Biochemist: The target is a bacterial bAvd-like domain-containing protein, possibly just one domain of it, and the site is a surface formed by helices. The binder is a nanobody, numbered sequentially rather than by an antibody scheme.

The target sequence: MKKQELPIIQKTYDLIKWYVPILNRLPRHHRFQLGDRMVSELYGLLESLIAVRYQQQKVPQLKALNVRLDLLRYQTRLLLDFELVSIDRYRYASEQINGVGIDLGGWLKQQLTLGS

The starting nanobody: QVQLVESGGGLVQAGGSLRLSCAASGSTISDYEIGWYRQAPGKQRELVAVITPNGKASYADSVEGRSTISSDNAKNTVYLQLSSLKPEDTAVYYCNALPVGYIYYGGNSSYWGQGTQVTVSS

In silico complex, binder last:
Amino acid sequence: MKKQELPIIQKTYDLIKWYVPILNRLPRHHRFQLGDRMVSELYGLLESLIAVRYQQQKVPQLKALNVRLDLLRYQTRLLLDFELVSIDRYRYASEQINGVGIDLGGWLKQQLTLGS
Amino acid sequence: QVQLVESGGGLVQAGGSLRLSCAASGSTISDYEIGWYRQAPGKQRELVAVITPNGKASYADSVEGRSTISSDNAKNTVYLQLSSLKPEDTAVYYCNALPVGYIYYGGNSSYWGQGTQVTVSS
């Protein structure tokens, strides 16, 4: 039975389902350096978002996640620069990452308001 | 936050050329990656070209060799030059601004202009 998820967790889960298979099919020499780093970042993002739900002090974790999203944006741009993904895949990934970033910013704003 | 206005569309004969403009206001285009899309009647919107803030361009296969995307930061404008136009290029052309850094609260994942019509007659 499926429960209603937080939008940010659903977006991140869907991004992983889409992105990880692409990263796992990169040419070998890019896969071990860039691909594996990106897969680890994606799984880590989901794990940290789930963990934040159970923390009393959420602001430090939410700020750290914003930095990790920015790292993922740069890694996504490297895929395009190395000609490892199509322009369509690059643009889609970038839009999905920004969508997660918007929700993260909203969650952080909510927590900062509560802490005042 | 950024507002985009496309211009330069119109009616042109096959084999002709057009230069489309995407003028930005409210923010500098250097904070965005700008993409041009097009949508023909009854079809899905498709990506045509992308330019990064540092000027790197990438093109869809359908327009490669027939298009050039460029930016002019001083005019806060991105251009799409289309040449060797075909009736199949008939569409509404949209520009889209994708933020390339920190996302401010309450923003969009990307921003759309209203579009400019390009019609290519045979």

Structural biologist: Every structure and binding outcome here is computed, and none is measured.

Biochemist: Each round mutates the current lead, initially that starting nanobody. Are V50->A and K56->N, both in CDR2, predicted to strengthen or weaken binding?

Structural biologist: Predicted to weaken it, so we drop them. A50 still rests against target I87, but neutral N56 cannot keep the lysine's salt bridge to target D81. Either that loss or the smaller side chain at 50 could be responsible.

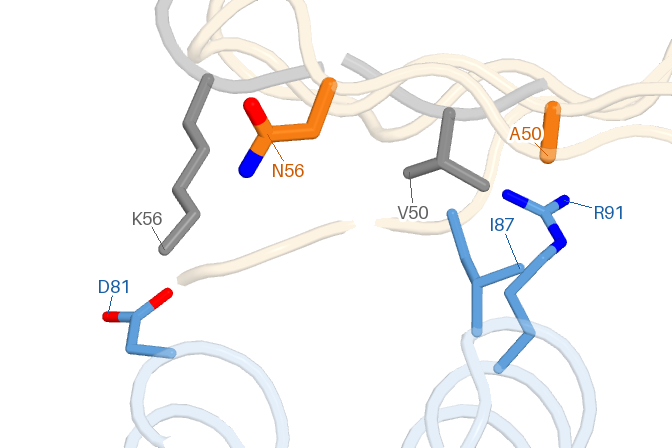
V50->A and K56->N near target D81, I87 and R91, with old side chains gray, new ones orange and target residues blue. Only one of the repeated predictions is pictured each time, with dashes for its possible hydrogen bonds; a bond that most other predictions lack is treated as absent in the text.

Biochemist: Were the binder to carry L98->T in CDR3, how would it fare?

Structural biologist: Likely far worse than the current lead. The leucine lies against target R91, S94 and E95, and with threonine no reliable complex emerges. A short, polar side chain probably cannot cover the nonpolar stems of that arginine and glutamate.

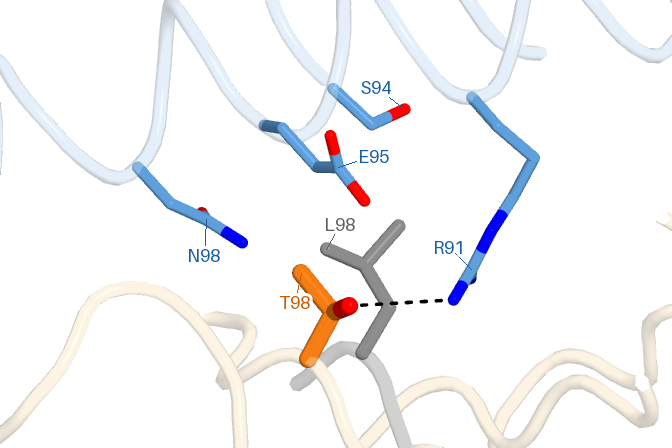
L98->T with target R91, S94, E95 and N98.

Biochemist: Do E33->D in CDR1 and V100->S in CDR3 weaken or strengthen the association?

Structural biologist: They strengthen it in the prediction, giving a new lead. D33 retains the glutamate's hydrogen bond and packing with target Y90, and its backbone hydrogen bond and salt bridge with target R91. V100 only grazed target R77, while S100 also brushes D70 and R73. Binder T52 settles against target R77 and Y90, although binder K56 loses its salt bridge. Serine may suit those charged surroundings, but neither mutation can be credited separately.

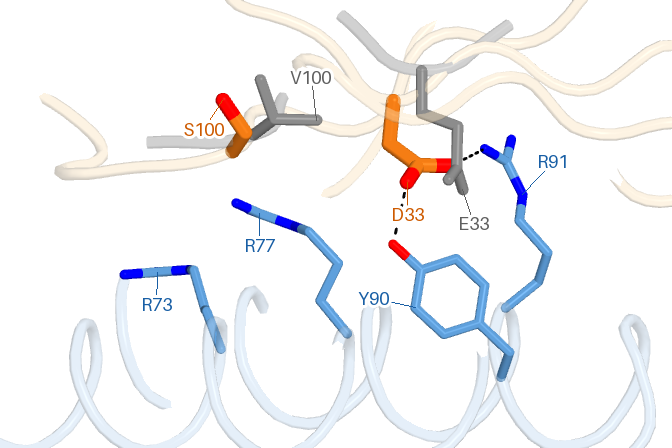
E33->D and V100->S with target R73, R77, Y90 and R91.

Biochemist: Are D33->G and I34->N, in CDR1, expected to be affinity-enhancing or affinity-reducing?

Structural biologist: Expected to be strongly reducing, with no dependable pose. Glycine removes the side chain facing target Y90 and R91. I34 hardly meets R91, but this position usually points into a nanobody's core, where asparagine could be disruptive too.

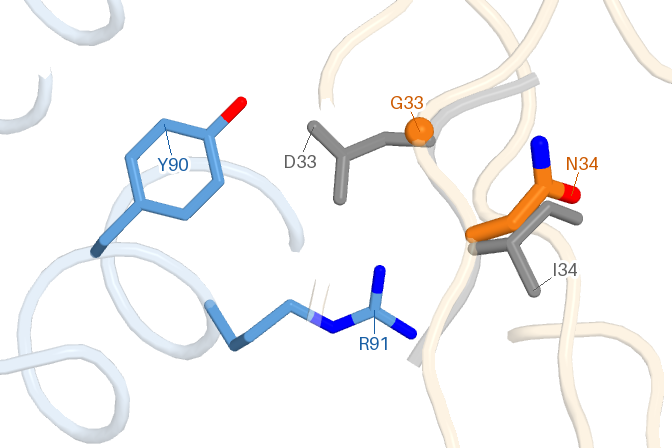
D33->G and I34->N, overlaid on the earlier design's pose, with target Y90 and R91.

Biochemist: Should T28->D with I34->V, also in CDR1, be avoided?

Structural biologist: Not necessarily; the pair is predicted to be neutral, and the lead stands. Neither residue at 28 holds onto the target, and valine skims target R91 as isoleucine did, while staying hydrophobic.

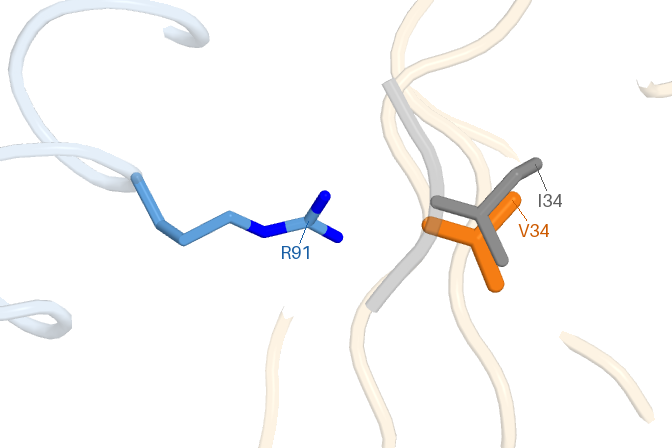
I34->V beside target R91.

Biochemist: Are P53->V in CDR2 and P99->L in CDR3 predicted to strengthen or weaken binding?

Structural biologist: Predicted to strengthen it, and both carry forward. V53 makes less contact with target R77 than the proline did, and L99 keeps the backbone hydrogen bond to target N98. Binder S100 gains a hydrogen bond to R77, and binder I103 regains contact with target G101, while binder D33 loses its salt bridge and binder S109 its backbone bond to N98. Removing prolines may let the loops settle differently, though the contacts give no clear cause.

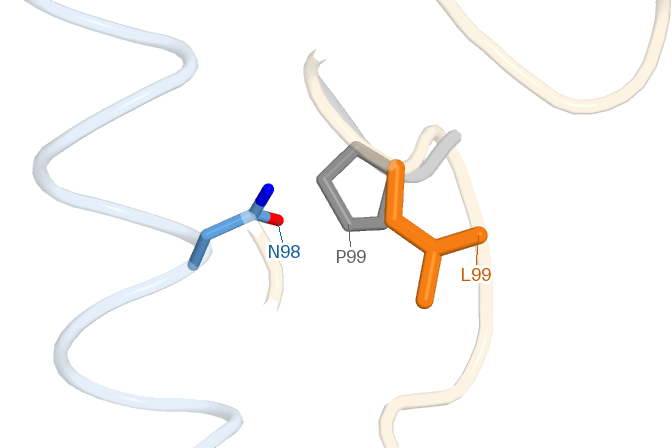
P99->L beside target N98.

Biochemist: How would a binder carrying L98->M compare with the current lead?

Structural biologist: Likely worse. Methionine covers the same target R91, S94 and E95, but binder N96 loses its backbone hydrogen bond to R91. Hydrophobicity alone seems insufficient; leucine's branched shape may fit better than a flexible chain.

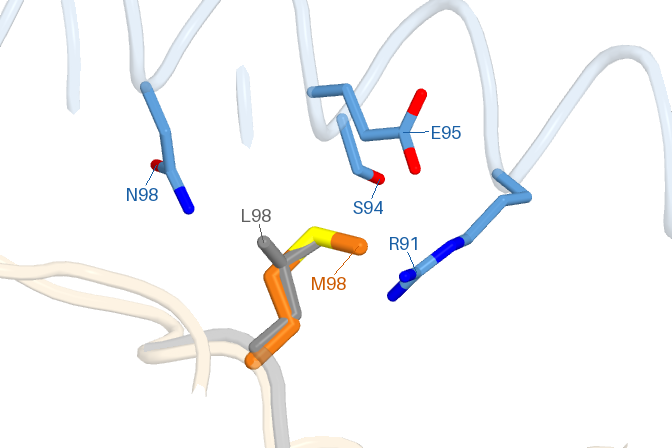
L98->M with target R91, S94, E95 and N98.

Biochemist: Does D33->M together with S109->I, in CDR3, weaken or strengthen the association?

Structural biologist: The prediction has it weakening sharply, with the binder's placement uncertain. Methionine is a poor substitute for aspartate as a hydrogen-bond partner for target Y90, and isoleucine adds bulk where serine sat against target N98. Either could do the damage.

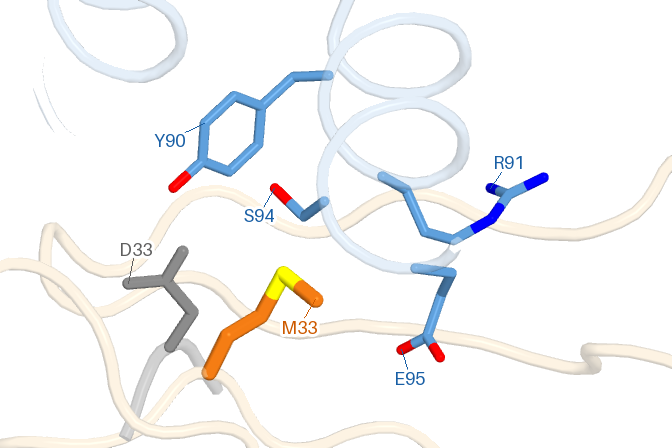
D33->M with target Y90, R91, S94 and E95.

Biochemist: Is L99->Y expected to enhance or reduce affinity?

Structural biologist: Expected to do neither, so leucine stays. The hydrogen bond to target N98 comes from the backbone, which tyrosine supplies equally well. Elsewhere, gains and losses appear to balance: binder Y102 reaches target D70, for instance, while binder N54 leaves target R77.

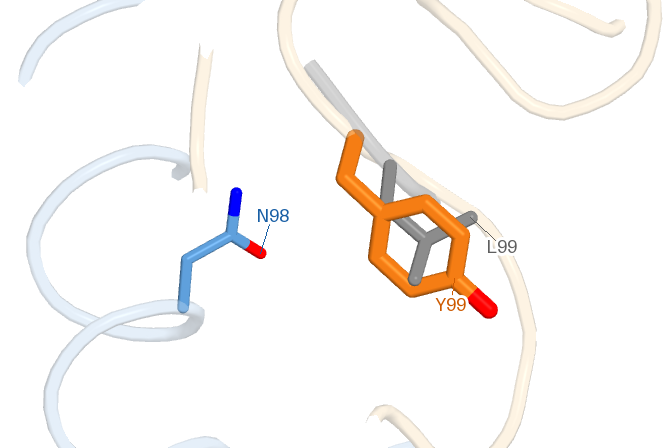
L99->Y beside target N98.

Biochemist: Should we avoid Y59->F in CDR2 combined with L98->W?

Structural biologist: Yes, predicted binding drops. Position 59 just brushes target I87 with either ring. Tryptophan shifts onto target Y90 and R91, giving up leucine's contacts with S94 and E95, and binder N96 again loses its backbone bond to R91. An oversized ring is the likelier cause, though it isn't isolated here.

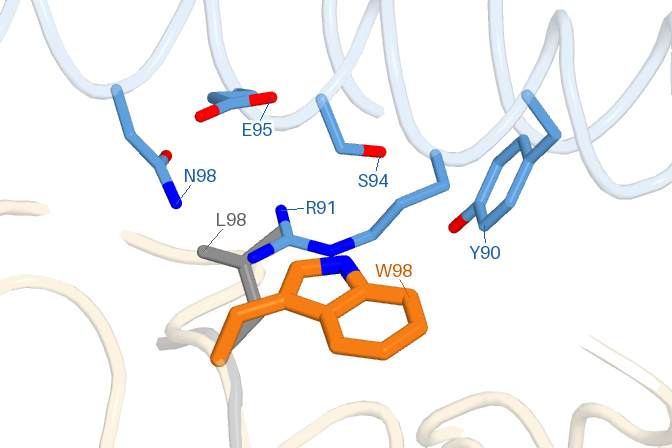
L98->W with target Y90, R91, S94, E95 and N98.

Biochemist: Is A97->D, in CDR3, predicted to strengthen or weaken binding?

Structural biologist: Predicted to weaken it greatly, leaving no trustworthy pose. The alanine has only a glancing contact with target R91. An acid near an arginine sounds attractive, but a charge at the base of CDR3 may disturb its neighbours, binder N96 and L98.

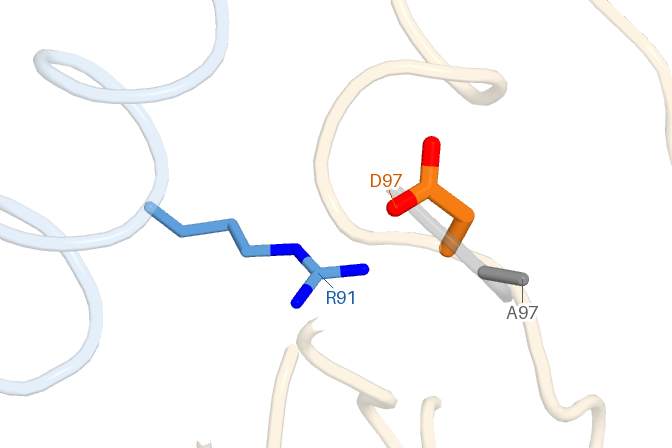
A97->D, overlaid on the earlier design's pose, with target R91.

Biochemist: With D33->G and G35->A in CDR1, how would the binder fare?

Structural biologist: Likely far worse than the lead, and it finds no convincing position. The aspartate's interactions with target Y90 go, and alanine adds a methyl where glycine lay at the edge of target R91. Losing D33 is a recurring suspect, but it has always come with another mutation.

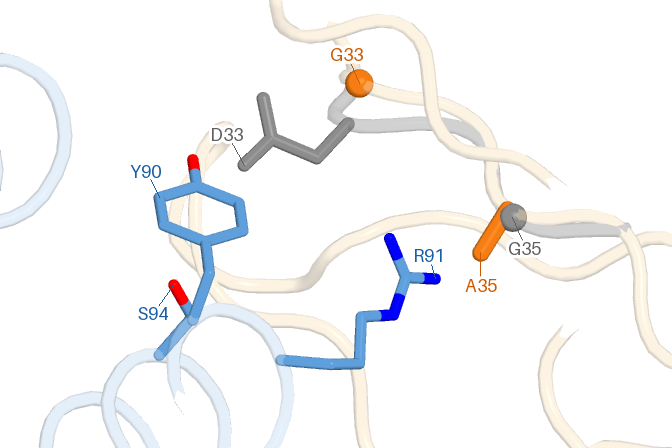
D33->G and G35->A, overlaid on the earlier design's pose, with target Y90, R91 and S94.

Biochemist: Does Y102->P, in CDR3, weaken or strengthen the association?

Structural biologist: It strengthens the modelled association and becomes the current lead. Tyrosine lay against target N66 and hydrogen-bonded to it, whereas proline nestles against target D70. That trade doesn't obviously explain a gain; proline may instead hold the loop in a shape that suits the site.

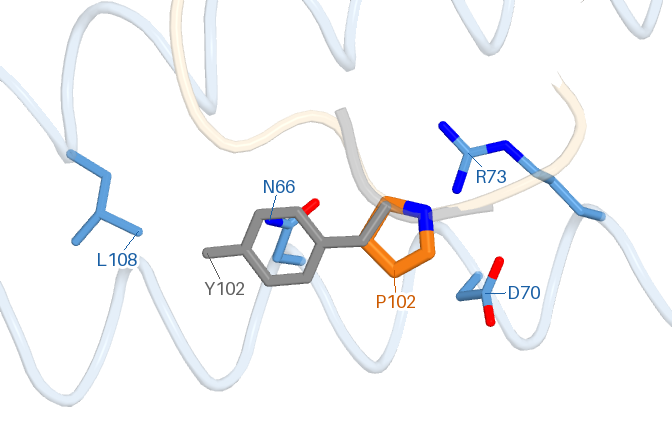
Y102->P with target N66, D70, R73 and L108.

Biochemist: Would you expect T52->A in CDR2 with Y104->A in CDR3 to be affinity-enhancing or affinity-reducing?

Structural biologist: Expected to be heavily reducing. Threonine sat against target R77 and Y90, but alanine merely grazes target L80. Position 104 loses its faint contacts with target N66 and G105, and binder N96 its backbone bond to target R91. T52 had the larger interface role, though the tyrosine might support the loop.

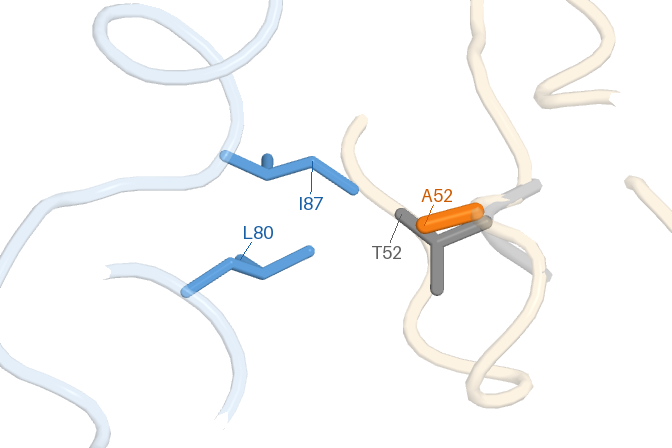
T52->A, with the old binder overlaid on the new pose, near target L80 and I87.

Biochemist: Should G106->K and S109->R, both in CDR3, be avoided?

Structural biologist: Yes, computed binding falls. The glycine lightly touched target I102 and G106, while lysine finds no lasting partner. Arginine lies against I102 in place of serine's contact with target N98. Added bulk, or positive charge near target K109, may be unwelcome.

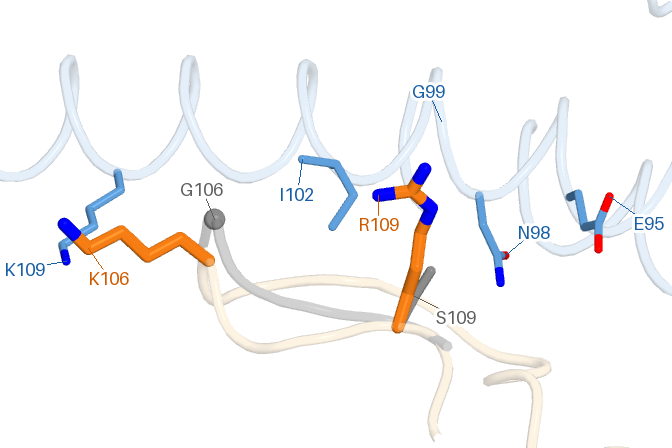
S109->R and G106->K with target E95, N98, G99, I102 and K109.

Biochemist: Are S58->A in CDR2 and Y105->G in CDR3 predicted to strengthen or weaken binding?

Structural biologist: Predicted to weaken it greatly. Alanine keeps serine's contact with target L80, but the tyrosine's packing against target K109 disappears, and the glycine only skims target N66 and G101. The binder appears to shift: its D33 pairs with target R77 and loses packing against Y90, and both D33 and its framework Y37 lose hydrogen bonds to target R91.

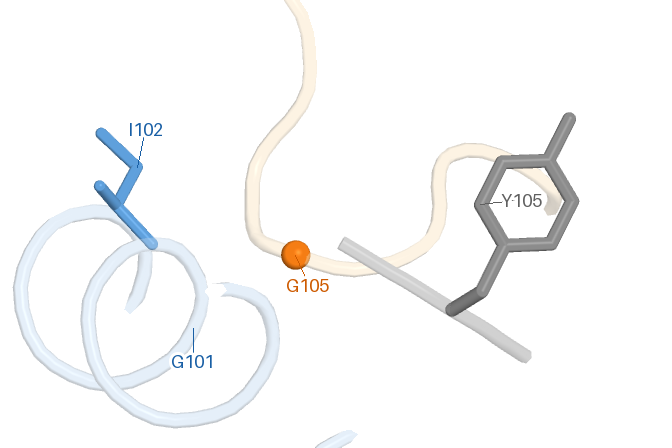
Y105->G, with the old binder overlaid on the new pose, near target G101 and I102.

Biochemist: And were it to carry Y105->G alone?

Structural biologist: Likely worse than the lead, though less severely than the pair. Glycine makes only fleeting contact with target G105, G106 and K109, and binder D33 and Y37 again lose their hydrogen bonds to target R91. The ring against the lysine's hydrocarbon stem seems to steady the wider interface.

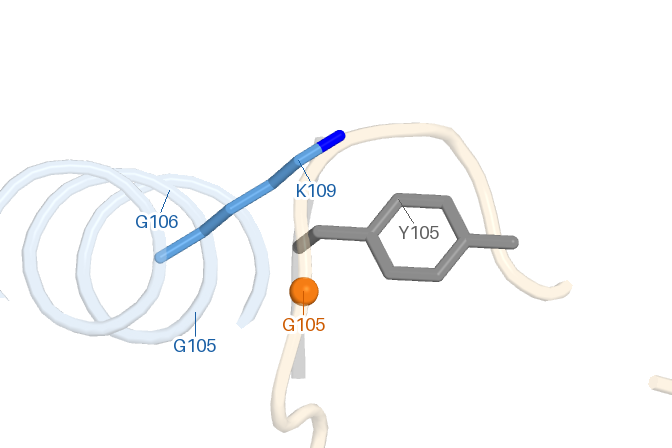
Y105->G with target G105, G106 and K109.

Biochemist: Does S58->A alone weaken or strengthen the association?

Structural biologist: Neither, by prediction, so the lead is unchanged. Alanine meets target L80 as serine does, suggesting the hydroxyl is dispensable. That points to Y105->G as the main liability in the pair, although the two together fare worse than either alone.

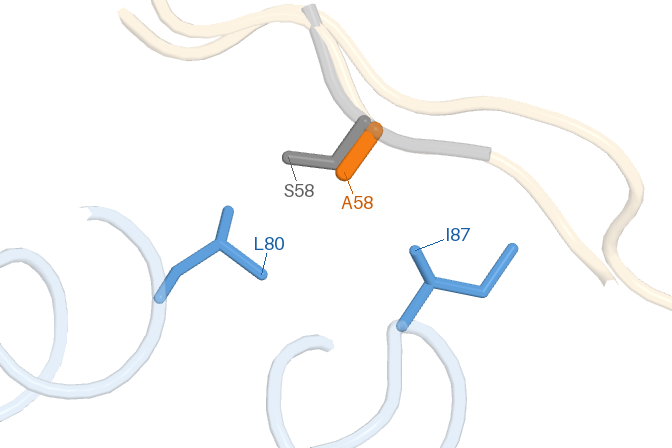
S58->A with target L80 and I87.

Biochemist: Which design comes out best overall?

Structural biologist: The one carrying E33->D, P53->V, P99->L, V100->S and Y102->P. It is predicted to bind far better than the start, with a confidently modelled interface.

Its sequence: QVQLVESGGGLVQAGGSLRLSCAASGSTISDYDIGWYRQAPGKQRELVAVITVNGKASYADSVEGRSTISSDNAKNTVYLQLSSLKPEDTAVYYCNALLSGPIYYGGNSSYWGQGTQVTVSS

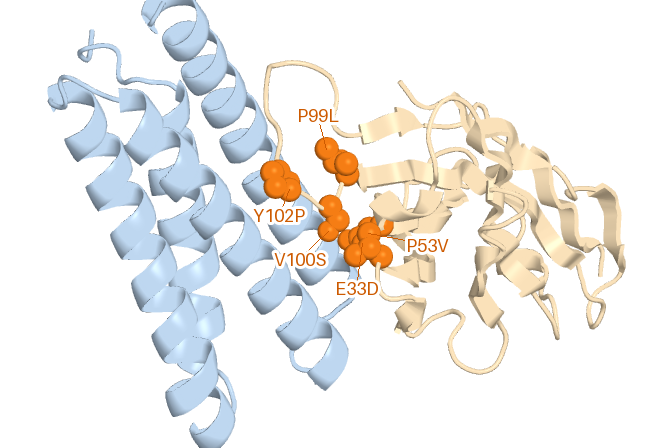
The final complex, with the target pale blue, the binder pale orange and side chains that differ from the start as orange spheres.

Biochemist: So what does this target want from a binder?

Structural biologist: The predictions favor a close fit around target Y90 and R91. On the binder, that means aspartate at 33, hydrogen bonds from Y37 and N96, L47 against target I87 and R91, and leucine at 98 across target R91, S94 and E95. Beside these, binder T52, N54 and S100 offer modest polar side chains to target R77.

Along CDR3 they favor proline at 102 against target D70, hydrophobic I103 over target N98, G101 and I102, and tyrosine at 105 against target K109. Binder positions 58 and 99 allow some variety, and 28 and 34 tolerate aspartate and valine together.

They argue against threonine, methionine and probably tryptophan at 98, aspartate at 97, and glycine at 105. Less certainly, since those mutations come in pairs, avoid losing the acid at 33, trimming T52 or Y104, and putting bulky or basic residues at 106 and 109.